Designing a minibinder against LigF

The target is Protein LigF from a BD1-7 clade bacterium.

Target sequence: MIKIYGVCPSPFVRKALVCAELKGLAYERIDIMPGKIPDDFKAISPLGKIPAITDGDFTISDSSVICDYFEEKYPQVATAPSNPEDKARARWLEEFADTKLAETASNIFFERILRGVMMGQEPNEERVTNIVDELLPERLDYLETILPASGFMFGDDLFTVDVALTTHLINASYAGYTLDSSRWPVTAAYYNRVIEHPALQKRFDEEVAMMGAKPKAA

Starting binder: DYEDDFDFDDDDDDPEARLNYKVGRLMLAIFEGVEFDEDDYEDEEEYEEVFEEVRRRLREHFGRQ

Modelled complex:
Amino acid sequence: MIKIYGVCPSPFVRKALVCAELKGLAYERIDIMPGKIPDDFKAISPLGKIPAITDGDFTISDSSVICDYFEEKYPQVATAPSNPEDKARARWLEEFADTKLAETASNIFFERILRGVMMGQEPNEERVTNIVDELLPERLDYLETILPASGFMFGDDLFTVDVALTTHLINASYAGYTLDSSRWPVTAAYYNRVIEHPALQKRFDEEVAMMGAKPKAA
Amino acid sequence: DYEDDFDFDDDDDDPEARLNYKVGRLMLAIFEGVEFDEDDYEDEEEYEEVFEEVRRRLREHFGRQ
């Protein structure tokens, strides 16, 4: 039995859950709470981060590592390319998403949602404007040149990299960010295809319980 | 790094300050990839209270959207 430790609206947990769903794996998602996790969460996740998994006696953490593990152990339904060149490109794009996209888009959510919810403070809208007008556009300009005009990054099937490329933008959309489809029409259409996928819609159905809303289309 | 710039009041004698600190820690763990530390919580009951408070604050925020 696979156990996936994490809380649904986490952008990282979303990636692992979609990967498991696409592969048709039987799993249980467990909230990270005392009494439901093993006595020492760092025994499962040494950095204390979510997601983390157990698969029998095996444990591993980090959403990208978890998806790689699922791909190697449960290969019957692919969620990554099989040839070396495309696999390398997919991993590079996931690294780009986990760094360049995460470090900009996540701060829109932080400023507009978390700052208020955590501390009762107003958003730093100057910071948000700098992200939206200066930092994120360079990343989106790049995506506009490499994303497919139809389907997903590596064909007609949704792969883990497609979730990685959109998961932080999904959370930014909770915070009111909308991709400018006049400037990035290919990226906006791609993002919409990913969020419309049944595996993503299933995640949003669960996220509504905590968020009270679903992410918005571009 | 603006997580380091937050003015969290963790006074153990102020229940609201303690709640806000724990809510903040949980939300950072969920949304921003920050370490989850189960030692921030006394027991399952406290964690459930904090988790429900996170849910309440998020739903209130989005209910105004």

All structures and binding outcomes here are in silico predictions, not measurements.

The first mutant is F36D/E38D/R57K/L58I, made on the starting binder, which is the template until a mutant surpasses it. Binder F36 rests on target I32 and F41, E38 hydrogen-bonds to F41's backbone, and R57 and L58 touch target V117 and M210. The mutant underperforms badly in silico, and the model cannot place it reliably. Putting a charge on a hydrophobic patch, as F36D would, is one plausible cause.

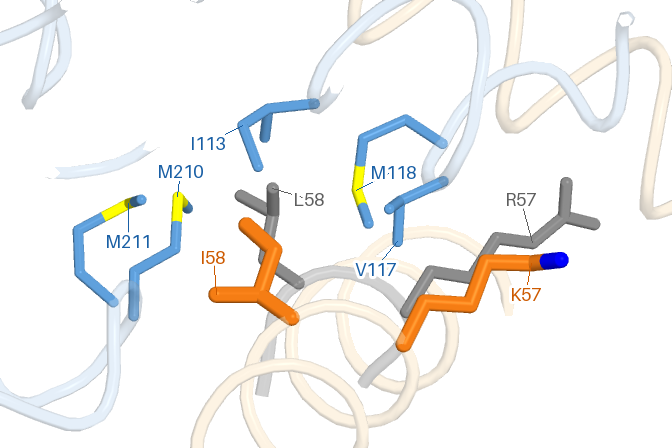
Binder L58I and R57K near target V117, M118 and M210, with old side chains gray, new ones orange and target residues blue. Each close-up shows one of several predicted models, with close polar atoms joined by dashes; a bond that most other predictions lack is treated as absent in the text.

Next comes I30L/G33E/E35K. Binder I30 contacts target V7, P9 and S10, G33 grazes F12, and E35 forms a salt bridge with target K42. This mutant falls far below the template in silico. L30 loses the side-chain packing on P9 and S10, while K35 faces K42 with a like charge, so poorer fit and repulsion may both contribute.

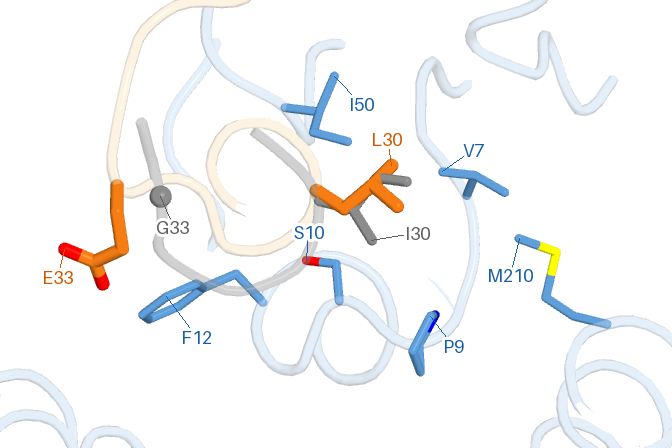
Binder I30L and G33E beside target V7, P9, S10 and F12.

E35L/Y41F/R59E replaces the same salt-bridging glutamate, along with binder Y41, which has no stable contact, and R59, which hydrogen-bonds to the backbone of target V208 and A209. In silico, it underperforms by a wide margin. L35 finds target I32, F41 and G48, but the salt bridge is gone, and E59 cannot donate arginine's hydrogen bonds. These losses probably outweigh the new packing.

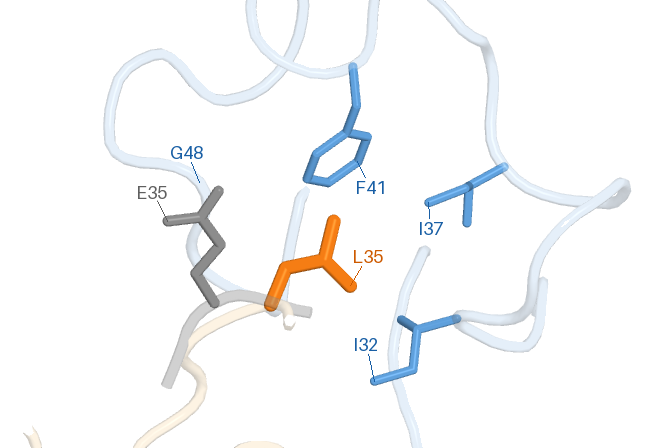
Binder E35L near target I32, F41 and G48, with the old binder laid onto the new pose.

In D5E/N20R/E32F/E35P, binder D5 has no lasting contact, N20 brushes target M118, E32 lies on F110 and L114, and E35 pairs with K42. The mutant outperforms the template in silico, and all four edits carry forward. Binder F32 covers target S106, F109, F110 and L114, a largely nonpolar surface that should suit a ring better than a carboxylate. The longer E5 forms salt bridges with target R115 and R127, R20 reaches M119, and P35 sits against L47, G48 and K49. No edit can take sole credit, but the K42 salt bridge appears dispensable here.

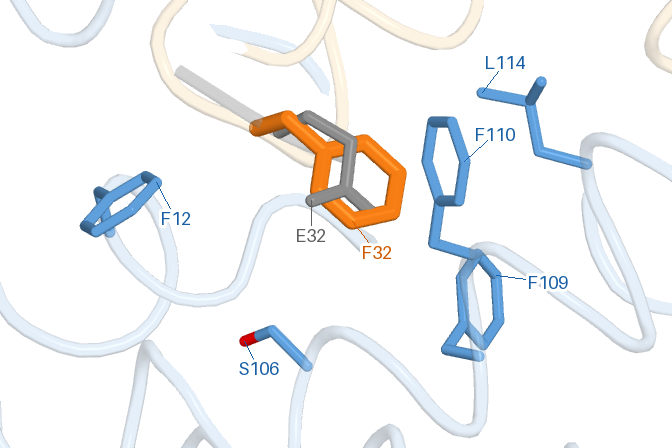
Binder E32F with target S106, F109, F110 and L114.

D7H/E38S/Y47I/H61V follows. Binder D7 and E38 make only glancing contacts, H61 touches target V117, and Y47 covers target I32, M33 and P34 while hydrogen-bonding to I32's backbone. The mutant strongly underperforms in silico. I47 keeps only M33, and V61 hardly reaches the target. The shorter side chains probably leave this nonpolar surface poorly covered.

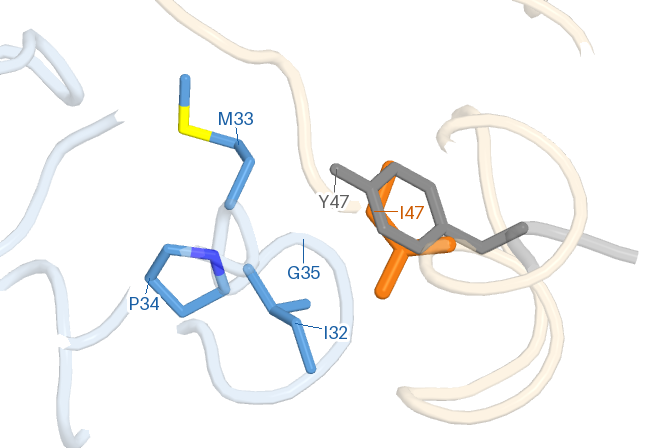
Binder Y47I beside target I32, M33 and P34.

E38D/Y47F/L58V/F62E changes binder E38 and Y47 again, plus L58, which contacts target M118, M210 and M211, and F62, which lies on I113, Y174 and M211. Again the result is far worse in silico. Without a hydroxyl, F47 loses the hydrogen bond. V58 no longer reaches M210, and E62 trades the ring's partners for target A213, suggesting that a charge is a poor substitute there.

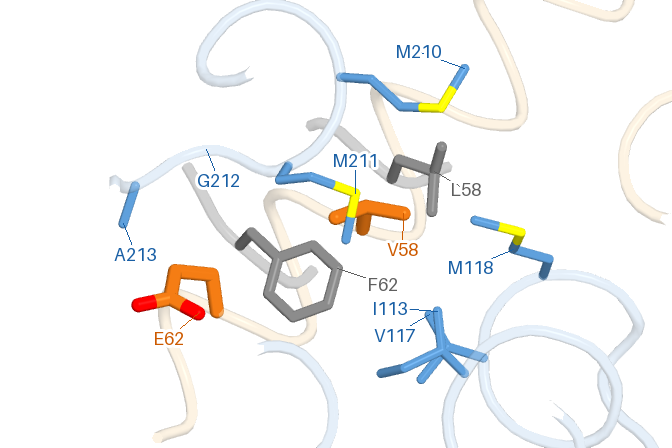
Binder L58V and F62E near target I113, M118, M210, M211 and A213.

In A29G/E48K/F51W/L58R, binder A29 skims target I50, E48 touches M33, F51 rests on V7 and M210, and L58 sits among the methionines. This combination underperforms heavily in silico. W51 keeps its partners, K48 loses contact, and R58 hydrogen-bonds to target M210's backbone but leaves M118. Binder R55 and R59 also lose hydrogen bonds. A charge among methionines may be costly, and glycine may loosen the first helix.

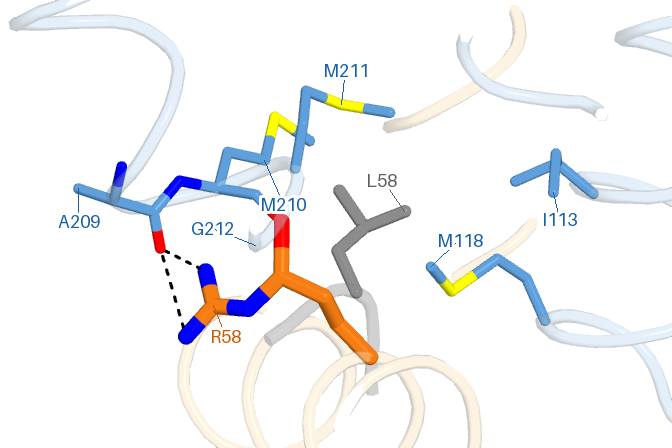
Binder L58R with target M118, M210 and M211.

Y2F/G24L/F32G alters binder Y2, which hydrogen-bonds to target N107 and touches F110; G24, which is barely in contact; and F32, on the patch around target F109 and F110. It underperforms the template in silico. Neither F2 nor G32 holds a contact, and L24's new packing on target L114 and M119 apparently does not compensate. This fits a useful role for F32, though the loss of Y2's hydroxyl could also matter.

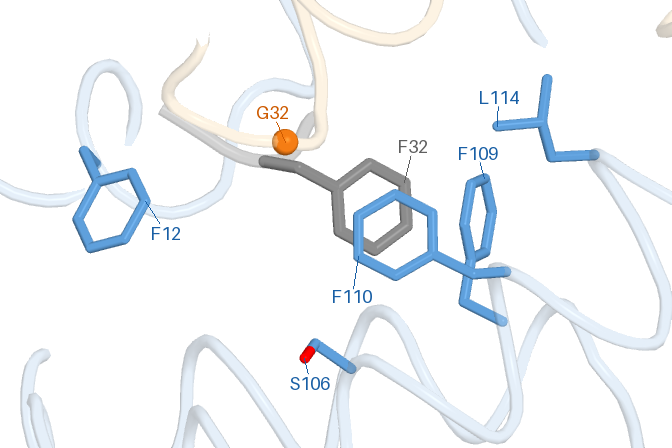
Binder F32G at target S106, F109, F110 and L114.

In V23A/A29V/E38P, binder V23 touches target M118, while A29 and E38 only brush the target. This mutant outperforms in silico and becomes the template, keeping all three edits. A23 still meets M118, V29 remains marginal, and P38 settles on target I37. Nearby, binder R20, L28 and V54 gain contacts with target M118, F110 and M210, respectively. Proline may stiffen the loop while removing a charge near target D39, but these modest changes do not clearly explain the gain.

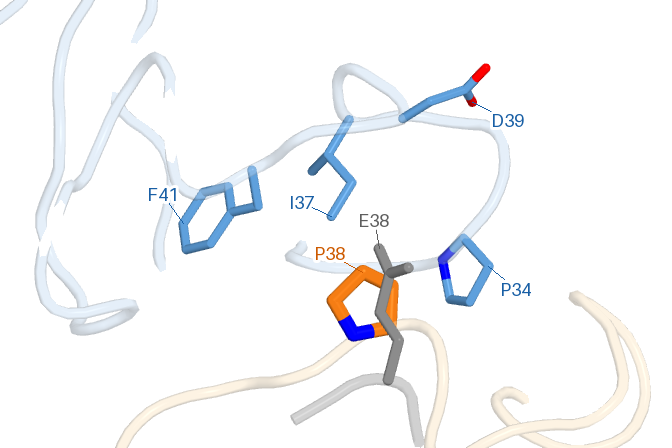
Binder E38P near target P34, I37, D39 and F41.

E5L/F31H/F62S replaces binder E5, the partner of target R115 and R127; F31, which lies on target P9 and F109; and F62, on I113, Y174 and M211. In silico, the mutant underperforms sharply. L5 touches target M119 but cannot form salt bridges. H31 gains a hydrogen bond to target N171, and S62 bonds to the backbone of M211 and G212. These polar contacts seem not to repay the lost charge pairing and F62's packing.

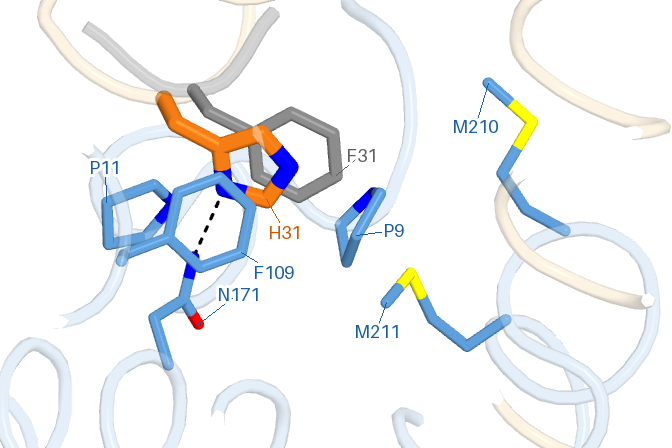
Binder F31H with target P9, F109 and N171.

I30L/F36Y/V54L/R57N involves binder I30 on target V7 and S10, F36 on I32, I37 and F41, V54 on M118 and M210, and R57 on M118. The template outperforms it in silico. Y36 adds a hydrogen bond to target I32's backbone and N57 keeps M118, but L30 again loses packing on S10, and L54 hardly touches the target. Valine and isoleucine branch closer to the backbone than leucine does, which may fit these sites better.

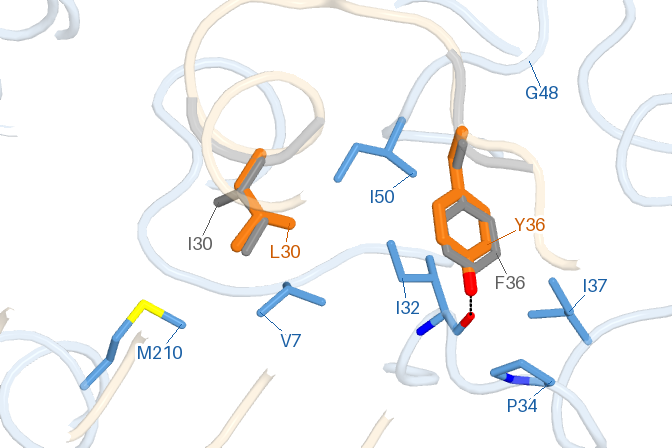
Binder F36Y and I30L near target V7, I32, I37 and G48.

In A23G/G24E/F31Y/L58M, binder A23 touches target M118, G24 lies just off L114, M118 and M119, F31 covers P9 and F109, and L58 meets M210. The mutant underperforms severely in silico. Y31 adds target N171, and M58 shifts to I113 and M211. G23 loses contact, E24 puts a charge against target M119, and binder R20 leaves both M118 and M119. Disrupted packing along the first helix is a plausible cause.

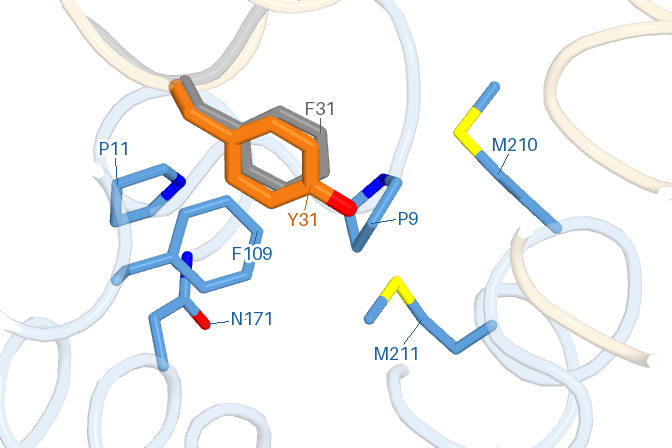
Binder F31Y beside target P9, F109 and N171.

D43E/E44L/L58R/F62L changes binder D43, which has no stable contact, E44 on target M33, L58 on M210, and F62 on I113, Y174 and M211. It trails far behind in silico. With no reliable placement, there are no new contacts to interpret, though the result resembles the earlier failures involving binder positions 58 and 62.

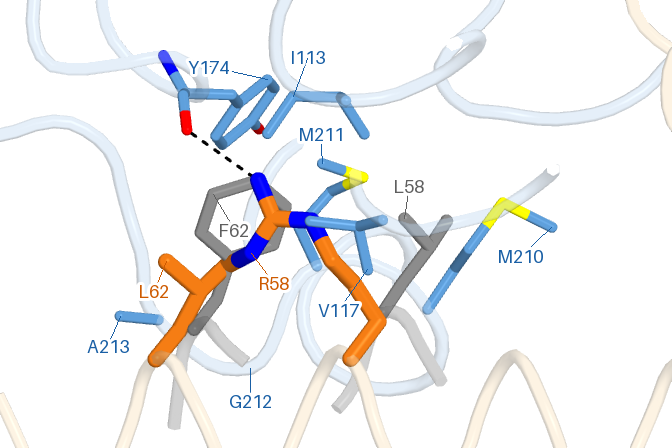
Binder L58R and F62L near target I113, Y174, M210 and M211.

F6H/F31M/F51M replaces three binder phenylalanines: F6 on target F110, L114, R115 and M119, F31 on P9 and F109, and F51 on V7 and M210. The mutant roughly matches the template in silico and is not carried forward. M31 keeps both partners and adds target N171, M51 keeps M210, and H6 loses contact. Methionine seems an adequate nonpolar stand-in, but the contacts do not explain why losing F6 costs so little.

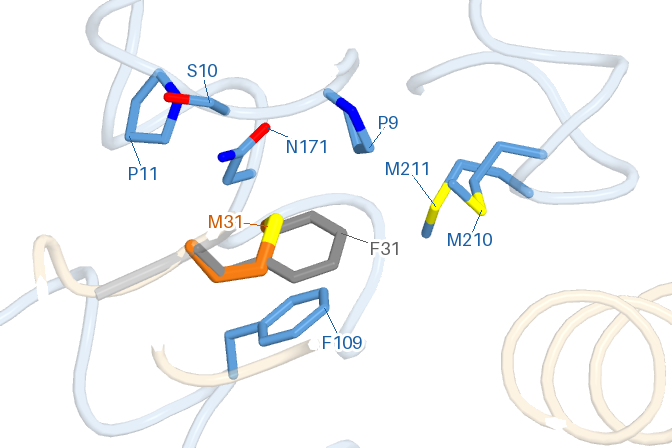
Binder F31M with target P9, F109 and N171.

In E5Q/M27I/Q65I, binder E5 pairs with target R115 and R127, M27 contacts F109, L114 and M118, and Q65 has no steady partner. The mutant underperforms in silico. Q5 retains a hydrogen bond to target R127 but no salt bridges, I27 loses F109, and I65 only grazes K216. Both the missing charge and the shorter reach at position 27 may contribute.

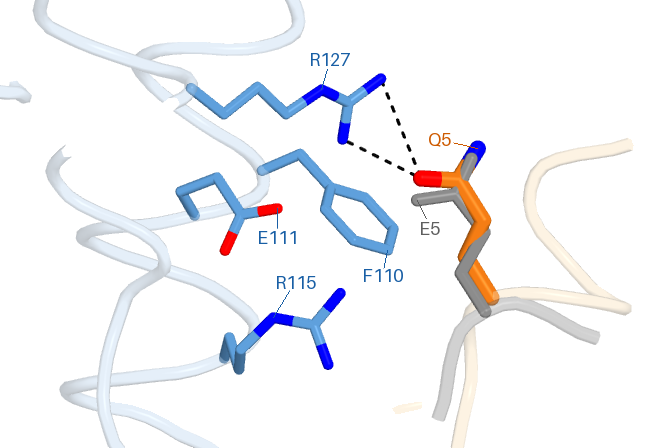
Binder E5Q near target F110, E111, R115 and R127.

The best design is the starting binder with D5E/N20R/V23A/A29V/E32F/E35P/E38P. It far outperforms the start in silico, and its interface is modelled with confidence.

Final binder: DYEDEFDFDDDDDDPEARLRYKAGRLMLVIFFGVPFDPDDYEDEEEYEEVFEEVRRRLREHFGRQ

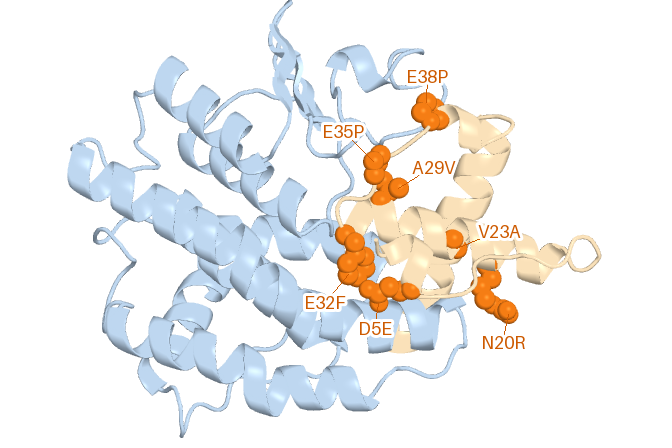
The final complex, with the target pale blue, the binder pale orange and side chains that differ from the start shown as orange spheres.

The predictions favor broad nonpolar coverage of this target, though edits always came in groups, so each position's role is inferred. Target F109, F110 and L114 suit hydrophobic binder residues such as M27, L28 and F32. Binder I30 fits target V7 and S10, while position 31, over P9 and F109, appears to accept phenylalanine or methionine. The target's I32 to F41 stretch suits binder F36, P38 and Y47. Binder V54, L58 and F62 cover the surface formed by target I113, M118, Y174, M210 and M211.

The predictions also favor a few specific polar contacts: binder E5 with target R115 and R127, the hydroxyls of binder Y2 and Y47 with target N107 and I32's backbone, and binder R59 with the backbone of target V208 and A209. They argue against neutralizing position 5, putting charges at 36, 58 or 62, shrinking 32, 47 or 62, or giving up hydrophobic packing for an extra hydrogen bond.